# Fitting an antibody to phosphocarrier protein HPr

This site on the phosphocarrier protein HPr poses a mixed chemical problem. Exposed nonpolar side chains lie near a histidine, an arginine and stretches of bare backbone, so a binder must cover a greasy surface while compensating polar groups for the water it displaces.

Target sequence: MATRNLVINDPVGIHARPAAMFAQAVTASGQTVTIAKEGGNAVPAGSILSIMGLGIKQGDTVVINVEGDNAEAVADNLANILVNAE

Starting antibody Fv: VH: EVQLVESGGVVVQPGGSLRLSCAASGFNIINSLVSWVRQAPGKGLEWVSLIVVEAGTTYYADSVKGRFTISRDNSKNSLYLQMSSLRAEDTALYYCASTTDDEEYLATGAMDVWGKGTTVTVSS VL: DIQMTQSPSSLSASVGDRVTITCQASQVIHSYLNWYQQKPGKAPKLLIYDASKLQTGVPSRFSGSGSGTDFTFTISSLQPEDIATYYCQQGDSERSTFGPGTKVDIK

A model of the two together, with the target as the first chain:
Amino acid sequence: MATRNLVINDPVGIHARPAAMFAQAVTASGQTVTIAKEGGNAVPAGSILSIMGLGIKQGDTVVINVEGDNAEAVADNLANILVNAE
Amino acid sequence: EVQLVESGGVVVQPGGSLRLSCAASGFNIINSLVSWVRQAPGKGLEWVSLIVVEAGTTYYADSVKGRFTISRDNSKNSLYLQMSSLRAEDTALYYCASTTDDEEYLATGAMDVWGKGTTVTVSS
Amino acid sequence: DIQMTQSPSSLSASVGDRVTITCQASQVIHSYLNWYQQKPGKAPKLLIYDASKLQTGVPSRFSGSGSGTDFTFTISSLQPEDIATYYCQQGDSERSTFGPGTKVDIK
């Protein structure tokens, strides 16, 4: 199991395009992944609707949890997607 | 057969309030994004609001923020647009439109299901 | 907000003509651009999503292309039933915006 905490710096937060990119990478990984707003309930990270429903804004901290054989590498890749999405 | 039906549009005075309904059939509205889109007479389409139905997360156009509230009733497979402090420029045909839970539609914000609209007239 | 423009505002063409409509976004929206047809007195209908993907049941004479800020919608052979107003719409942000529309008539 791997965990990543990161602060979202995008002025719009996590909107439809970053949510779609993230969910696609989760699905491609074949791993069990959840995402949460810090202090909130985790949601399935392969669901664009669930990610959008978190309402993540600039300055929020998100928590990514990955379970599986390649959890550390998958967690790094997923964190980079959110950092690089703008 | 997938369908959205709007209702509740009437003539109302400036400063008045009105609640519009959007009822879904043939699919679970909880599994969609739903927008309200309006069209003033002879004019183009204007996005008004959006809800991520399951989570209840909402967004509003600046022109209506603070005056309009979108809400849901999952037991009736329905959404509502509560409008207050109505102005003449709110006169329009109001549509509800949904984005089906599909990766390509969600990523692009495509609205693949539309209702027929309900007419709101704000007139003194 | 992302501003959308369309050209031309209206056009008249003959049956069988190729019709081209352009849409421009005020900032990069990648391919997240959709096209709708609205016939007089009817609700809008989705034709093209993701810039170029044809919605199920839409005739193949309709097509779309472009990315970034510049997008094109084409009717390869205009038919009488294509009399409508056509709108582009960006979905890159939750605060979606529509173009002003292009009215297409038969002359």
């Amino acid at each position: 199991m791997a965990t990543r905490n990161l602060v979202i710096n995008d002025p719009v937060g996590i909107h439809a395009r970053p949510a779609a990119m993230f969910a696609q990478a989760v699905t491609a990984s074949g791993q069990t992944v959840t995402i949460a707003k810090e202090g909130g309930n985790a949601v399935p990270a392969g669901s664009i609707l669930s990610i959008m429903g978190l309402g993540i804004k600039q300055g929020d901290t998100v928590v990514i949890n990955v379970e599986g054989d390649n959890a550390e590498a998958v967690a790094d890749n997923l964190a980079n997607i959110l950092v690089n999405a703008e | 057969e997938v369908q959205l039906v709007e209702s509740g549009g009437v003539v109302v005075q400036p400063g008045g309030s009105l609640r519009l309904s959007c009822a879904a059939s043939g699919f679970n509205i909880i599994n969609s994004l739903v927008s309200w889109v309006r069209q003033a007479p002879g004019k183009g389409l204007e996005w008004v609001s959006l809800i991520v139905v399951e989570a209840g997360t909402t967004y509003y156009a600046d022109s209506v923020k603070g005056r309009f509230t979108i809400s849901r009733d999952n037991s009736k497979n329905s959404l509502y647009l509560q409008m207050s402090s109505l102005r003449a420029e709110d006169t329009a045909l109001y549509y509800c439109a949904s984005t089906t839970d599909d990766e390509e539609y969600l990523a692009t914000g495509a609205m693949d299901v539309w209702g027929k609209g309900t007419t709101v007239t704000v007139s003194s | 907000d992302i501003q959308m423009t369309q050209s031309p505002s209206s056009l008249s063409a003959s049956v069988g003509d190729r019709v081209t409509i352009t849409c421009q976004a005020s900032q990069v929206i990648h391919s997240y651009l959709n096209w709708y047809q609205q016939k007089p007195g009817k609700a809008p209908k989705l034709l093209i999503y993701d810039a170029s993907k044809l919605q199920t049941g839409v005739p193949s004479r309709f097509s779309g292309s472009g990315s970034g800020t510049d997008f094109t919608f084409t009717i390869s052979s205009l038919q009488p039933e294509d009399i409508a107003t056509y709108y582009c719409q960006q979905g890159d942000s939750e605060r979606s915006t529509f173009g002003p529309g292009t009215k297409v008539d038969i002359k």

Every structure and outcome here is computed rather than measured, reflecting how a prediction rates each mutant's interface. Binder residues carry H: for the heavy chain or L: for the light, numbered sequentially along each, and target residues have no prefix. Each mutant is made from the running best, initially the starting design.

## L:E94Y

Problem: L:E94 in CDR-L3 touches H15 and M52 and hydrogen-bonds to the A16 backbone. Is L:E94Y a predicted upgrade for binding?

Solution: Yes, it's a predicted upgrade and becomes the running best. Tyrosine lies against A16 and M52 and bonds to the I14 backbone, while L:D92 gains packing and a side-chain hydrogen bond with H15. A neutral polar group probably suits the edge of M52 better than a carboxylate, which is costly to strip of water.

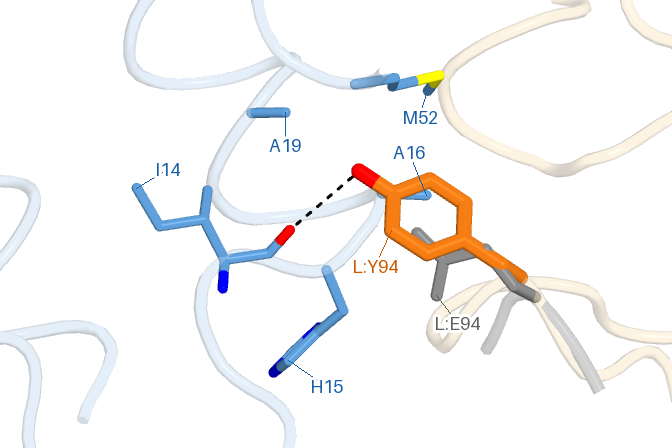
L:E94Y near I14, H15, A16 and M52, with the old side chain gray, the new one orange and target residues blue. Only one of the repeated predictions is pictured each time, with dashes for its possible hydrogen bonds; the discussion ignores those that don't recur across predictions.

## L:G91Y/L:Y94F

Problem: In CDR-L3, L:G91 grazes A16, while L:Y94 contacts A16 and M52 and bonds to the I14 backbone. Is L:G91Y/L:Y94F predicted to be the better binder?

Solution: No, it is predicted worse. L:Y91 reaches A16 and L:F94 meets I14, H15 and M52, but the I14 bond disappears, as does the hold of L:D92 on H15. Lost polar contacts may outweigh the packing, though neither substitution is isolated.

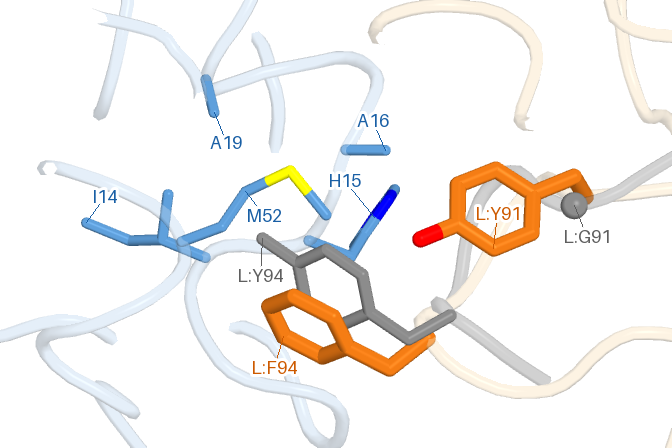
L:G91Y/L:Y94F beside I14, H15, A16 and M52.

## L:D92S/L:Y94F

Problem: In CDR-L3, L:D92 hydrogen-bonds to H15 and the backbones of A16 and R17, while L:Y94 engages I14, A16 and M52. Would L:D92S/L:Y94F be expected to lose grip?

Solution: Yes, its predicted grip loosens greatly. Serine only brushes V12 and H15, and phenylalanine keeps just M52. Together, the substitutions appear to undo the hydrogen bonding that fastens this loop.

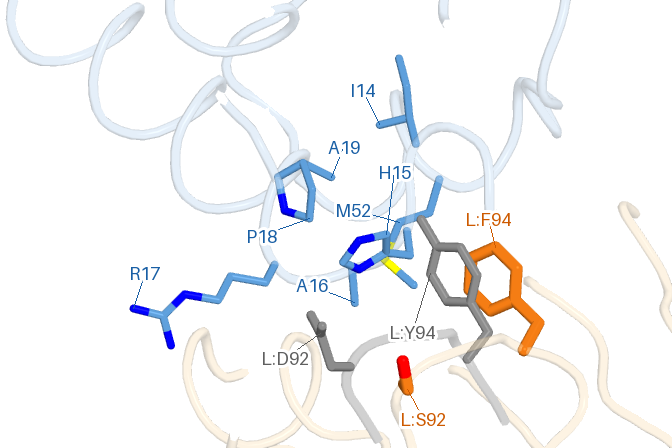
L:D92S/L:Y94F with I14, H15, A16, R17 and M52.

## H:V52I

Problem: H:V52 in CDR-H2 rests on M52 and G53. Does H:V52I affect modelled binding?

Solution: It doesn't appear to, so valine stays. Isoleucine touches the same residues, while H:L33 loses its packing against L49 and M52. The extra methyl group may merely trade one nonpolar contact for another.

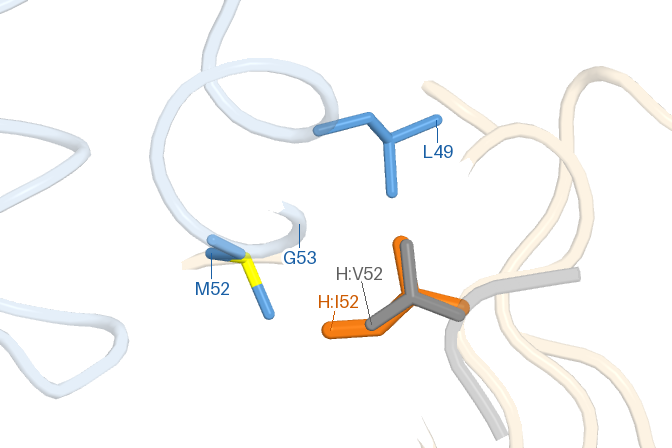
H:V52I beside L49, M52 and G53.

## L:Y94N

Problem: L:Y94 in CDR-L3 bonds to the I14 backbone and covers A16 and M52. Does L:Y94N enhance predicted binding?

Solution: No, predicted binding is essentially unaltered, and tyrosine stays. Asparagine touches H15 and bonds to the A16 backbone, while L:D92 now holds H15 through its own backbone. This suggests that a neutral hydrogen-bonding group matters more here than a ring.

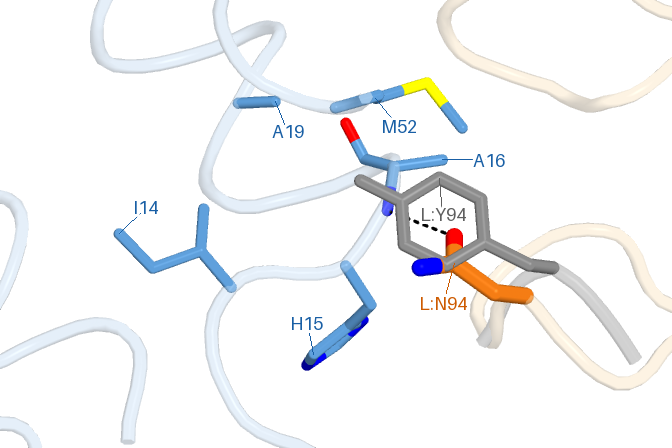
L:Y94N near I14, H15, A16 and M52.

## H:V52I/H:G109L

Problem: H:V52 in CDR-H2 touches M52 and G53, while H:G109 in CDR-H3 has no lasting target contact. Is H:V52I/H:G109L a predicted upgrade over the running best?

Solution: Yes, it's a predicted upgrade, and both substitutions carry forward. H:L109 settles against A16, and H:I52 extends to L49 as H:L33 gives up L49 and M52. Since H:V52I alone changes little, the leucine's new nonpolar contact probably drives the gain, perhaps in cooperation with the isoleucine.

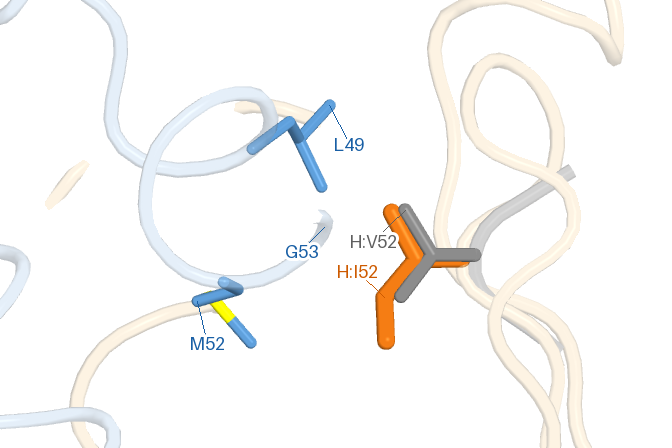
H:V52I with L49, M52 and G53.

## L:D92Q

Problem: L:D92 in CDR-L3 now bonds to H15 through its own backbone. Is L:D92Q predicted to be the better binder?

Solution: No, it is predicted worse. Glutamine keeps that bond and leans on H15, but R17 loses its salt bridge to L:D50 and its packing with H:A107, meeting L:H30 instead. A negative charge here may help position the arginine.

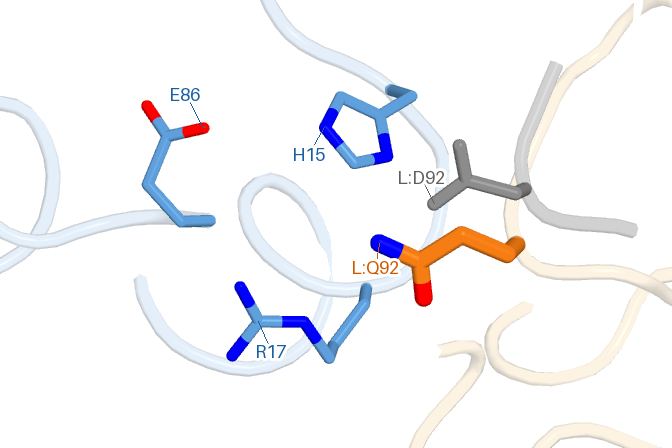
L:D92Q near H15, R17 and E86.

## H:I52G/H:E103P

Problem: H:I52 in CDR-H2 covers L49, M52 and G53, while H:E103 in CDR-H3 bonds to Q24 and touches I48. Would H:I52G/H:E103P be expected to lose grip?

Solution: Yes, its predicted grip loosens sharply. Glycine makes no stable contact, H:A55 and H:T57 stop packing against G53, and proline retains only I48. H:L33 and H:V53 pick up L49, apparently too little to offset the missing side chain and Q24 bond. Either substitution could dominate.

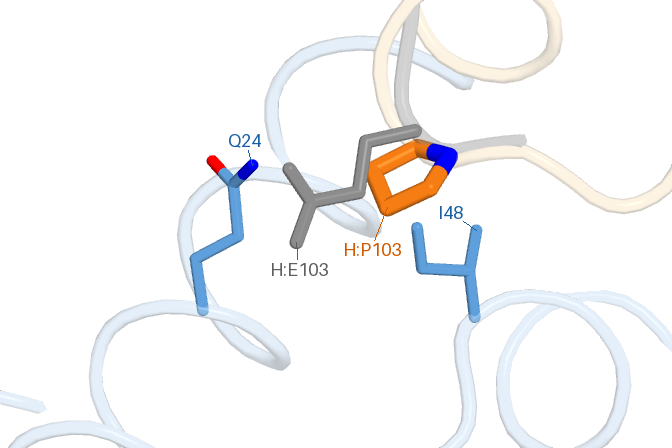
H:E103P beside Q24 and I48.

## H:E103D/H:A107P

Problem: In CDR-H3, H:E103 reaches Q24 and I48, while H:A107 sits against R17 and shares a backbone hydrogen bond with it. Does H:E103D/H:A107P affect modelled binding?

Solution: It seems to: predicted binding weakens. Aspartate only skims I48, proline meets A20 instead of R17, and the L:D50 salt bridge breaks. Aspartate may be too short for Q24, and proline may distort the loop, but their effects are not separated.

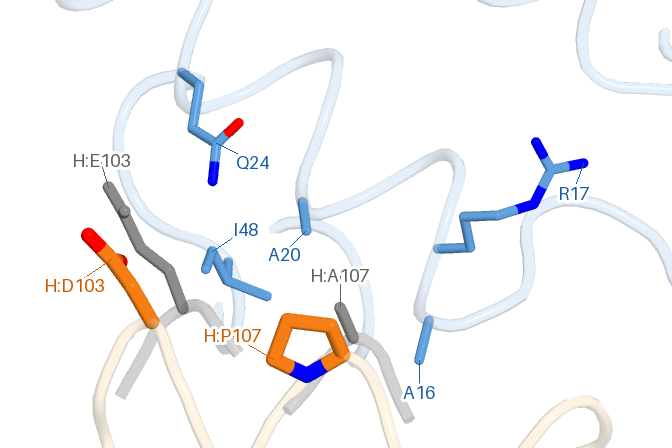
H:E103D/H:A107P with R17, A20, Q24 and I48.

## H:D101W

Problem: H:D101 in CDR-H3 lies against L49. Does H:D101W enhance predicted binding?

Solution: No, it reduces predicted binding. Tryptophan still touches L49, and H:E104 even gains a salt bridge to R17. The contacts do not explain the loss.

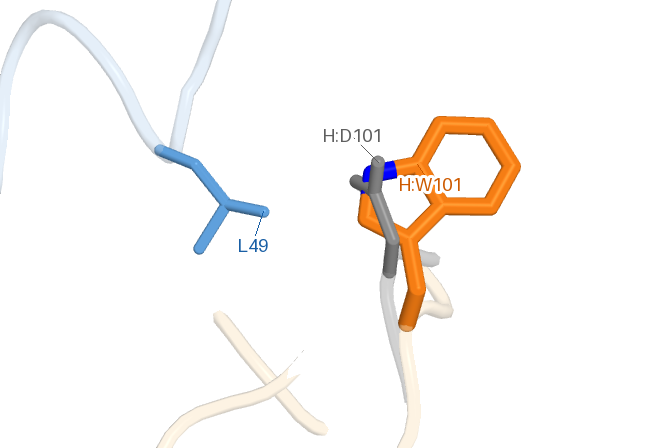
H:D101W beside L49.

## H:L106D

Problem: H:L106 in CDR-H3 nestles against I48 and L49. Is H:L106D a predicted upgrade for binding?

Solution: No, it's a large predicted downgrade. Aspartate touches the same pair, while packing is lost between H:D101 and L49 and between H:E103 and Q24. The likely cost is pressing a charge against hydrocarbon side chains that cannot replace its hydrogen bonds to water.

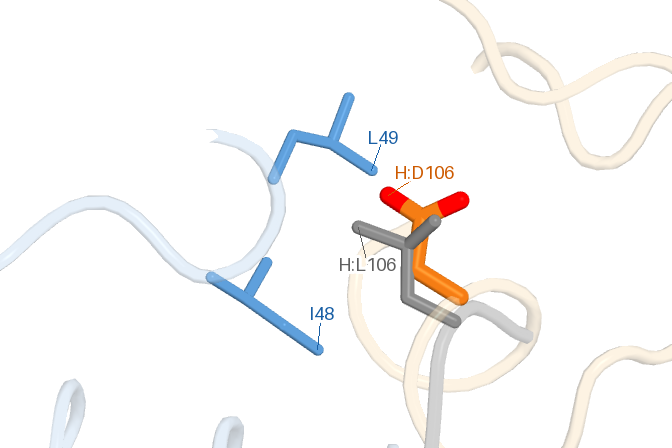
H:L106D beside I48 and L49.

## H:A107M

Problem: H:A107 in CDR-H3 holds R17 through packing and a backbone hydrogen bond. Is H:A107M predicted to be the better binder?

Solution: No, it is predicted worse. Methionine contacts A20 instead, R17 loses its salt bridge to L:D50, and L:Y94 loses its I14 bond. The longer side chain probably cannot fit where alanine does.

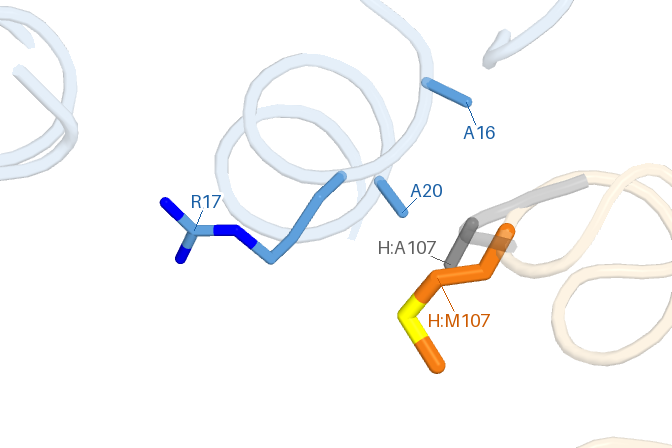
H:A107M near A16, R17 and A20.

## H:A107E/L:Y94V

Problem: H:A107 in CDR-H3 adjoins R17, while L:Y94 in CDR-L3 now covers V12, H15, A16 and M52 and bonds to the I14 backbone. Would H:A107E/L:Y94V be expected to lose grip?

Solution: Yes, its predicted grip loosens. Despite its charge, glutamate meets A20 rather than R17, and the L:D50 salt bridge is lost. Valine scarcely reaches H15 and M52. Excess bulk at the first position and short reach at the second may both contribute.

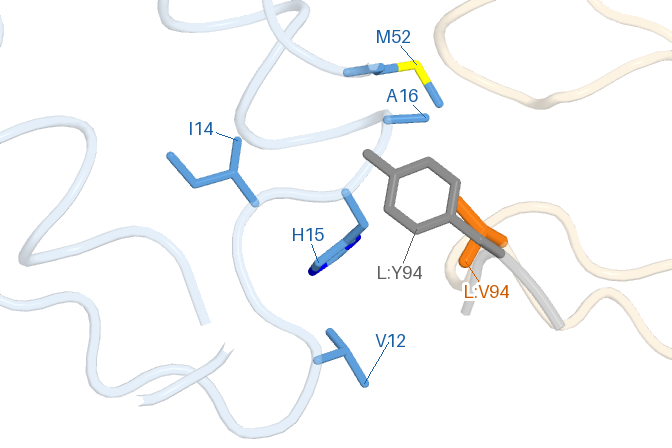
L:Y94V with V12, I14, H15, A16 and M52.

## H:T108P/L:S93N

Problem: H:T108 in CDR-H3 grazes R17, and L:S93 in CDR-L3 has no consistent target contact. Does H:T108P/L:S93N affect modelled binding?

Solution: It doesn't appear to, and neither substitution is kept. Proline makes no lasting contact, while asparagine touches V12. Both positions seem peripheral, and added packing elsewhere, such as L:Y32 against H15, brings no clear benefit.

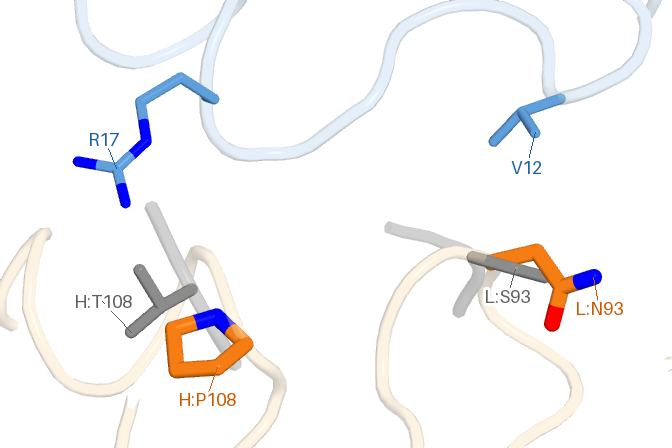
H:T108P/L:S93N near V12 and R17.

## H:S32N/H:L33I

Problem: In CDR-H1, H:S32 brushes L49, and H:L33 now only skims L49 and M52. Does H:S32N/H:L33I enhance predicted binding?

Solution: No, it reduces predicted binding. Asparagine has no stable contact, while isoleucine sits more firmly on L49 and M52. These contacts do not account for the decline, and neither substitution is tested alone.

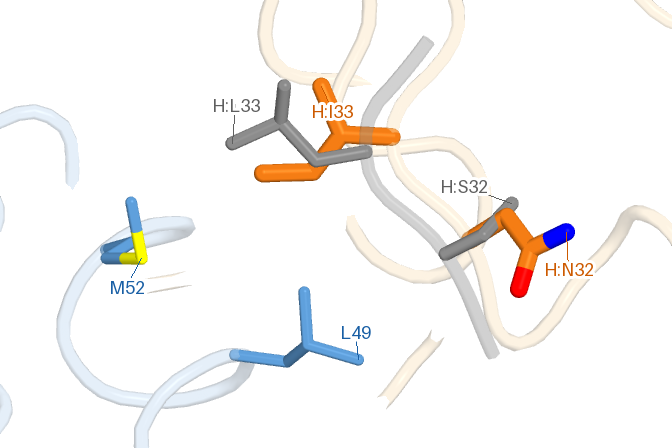
H:S32N/H:L33I beside L49 and M52.

## H:A55S

Problem: H:A55 in CDR-H2 rests on G53. Is H:A55S a predicted upgrade over the running best?

Solution: No, it's a predicted sideways move, so alanine stays. Serine keeps the contact and adds a hydrogen bond to the G53 backbone. That bond may only repay the ones both groups give up with water.

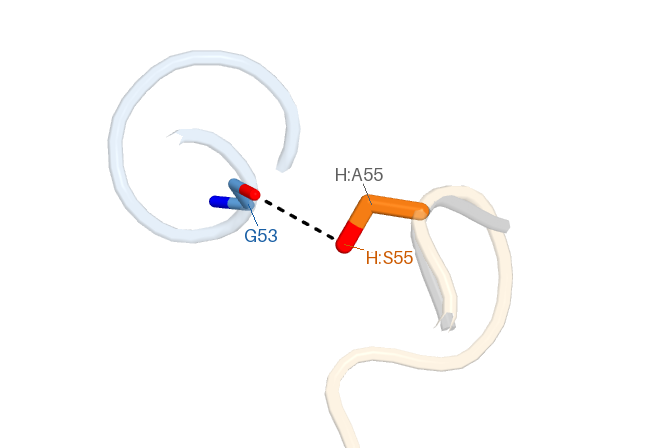
H:A55S beside G53.

## L:Y32S/L:D92E

Problem: L:Y32 in CDR-L1 lies against R17, and the backbone of L:D92 in CDR-L3 bonds to H15. Is L:Y32S/L:D92E predicted to be the better binder?

Solution: Yes, it is predicted better and becomes the running best. L:S32 and neighboring L:S31 both hydrogen-bond to R17, while glutamate preserves the charge and the H15 bond. H:A107 loses its R17 packing and L:Y94 its I14 bond, but the positive L:K53 is no longer close to R17. A more welcoming polar setting for the arginine probably explains the gain, though the credit belongs to the pair.

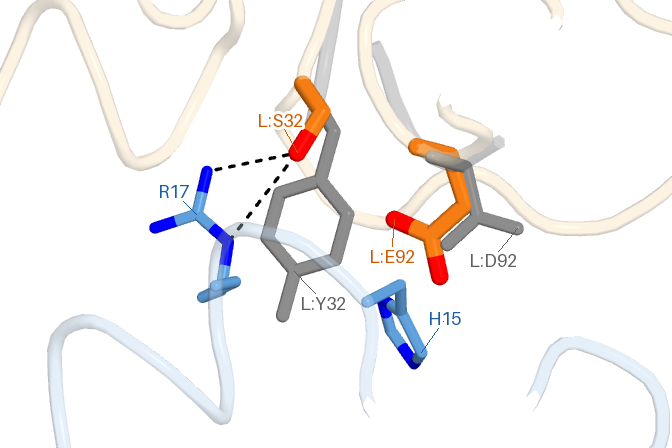
L:Y32S/L:D92E near H15 and R17.

## The overall best design

The best design combines H:V52I/H:G109L with L:Y32S/L:D92E/L:E94Y. It is predicted to bind far better than the start, with a confidently modelled interface.

Final sequence: VH: EVQLVESGGVVVQPGGSLRLSCAASGFNIINSLVSWVRQAPGKGLEWVSLIIVEAGTTYYADSVKGRFTISRDNSKNSLYLQMSSLRAEDTALYYCASTTDDEEYLATLAMDVWGKGTTVTVSS VL: DIQMTQSPSSLSASVGDRVTITCQASQVIHSSLNWYQQKPGKAPKLLIYDASKLQTGVPSRFSGSGSGTDFTFTISSLQPEDIATYYCQQGESYRSTFGPGTKVDIK

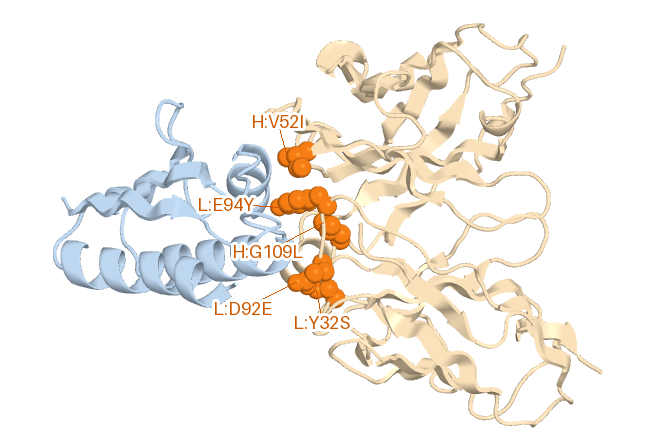
The final complex, with the target pale blue, the binder pale orange and side chains that differ from the start as orange spheres.

## What HPr wants from a binder

The predictions favor aliphatic side chains over the nonpolar surface: H:L106 on I48 and L49, H:I52 on L49, M52 and G53, and H:L109 on A16. Around them, H:A55 and H:T57 meet G53, H:D101 touches L49, and the long H:E103 spans Q24 and I48.

On the polar side, they favor surrounding R17 with the hydroxyls of L:S31 and L:S32 and the carboxylate of L:D50. They also favor an acid at L:92, a small residue at H:107, and a neutral side chain capable of hydrogen bonding, such as tyrosine or asparagine, at L:94.

They argue against placing a charge at H:106, enlarging H:107 or putting tryptophan at H:101, and against combinations that strip side chains from the nonpolar patch or hydrogen bonds from CDR-L3. An added contact alone does not reliably improve predicted binding, so check what each substitution displaces.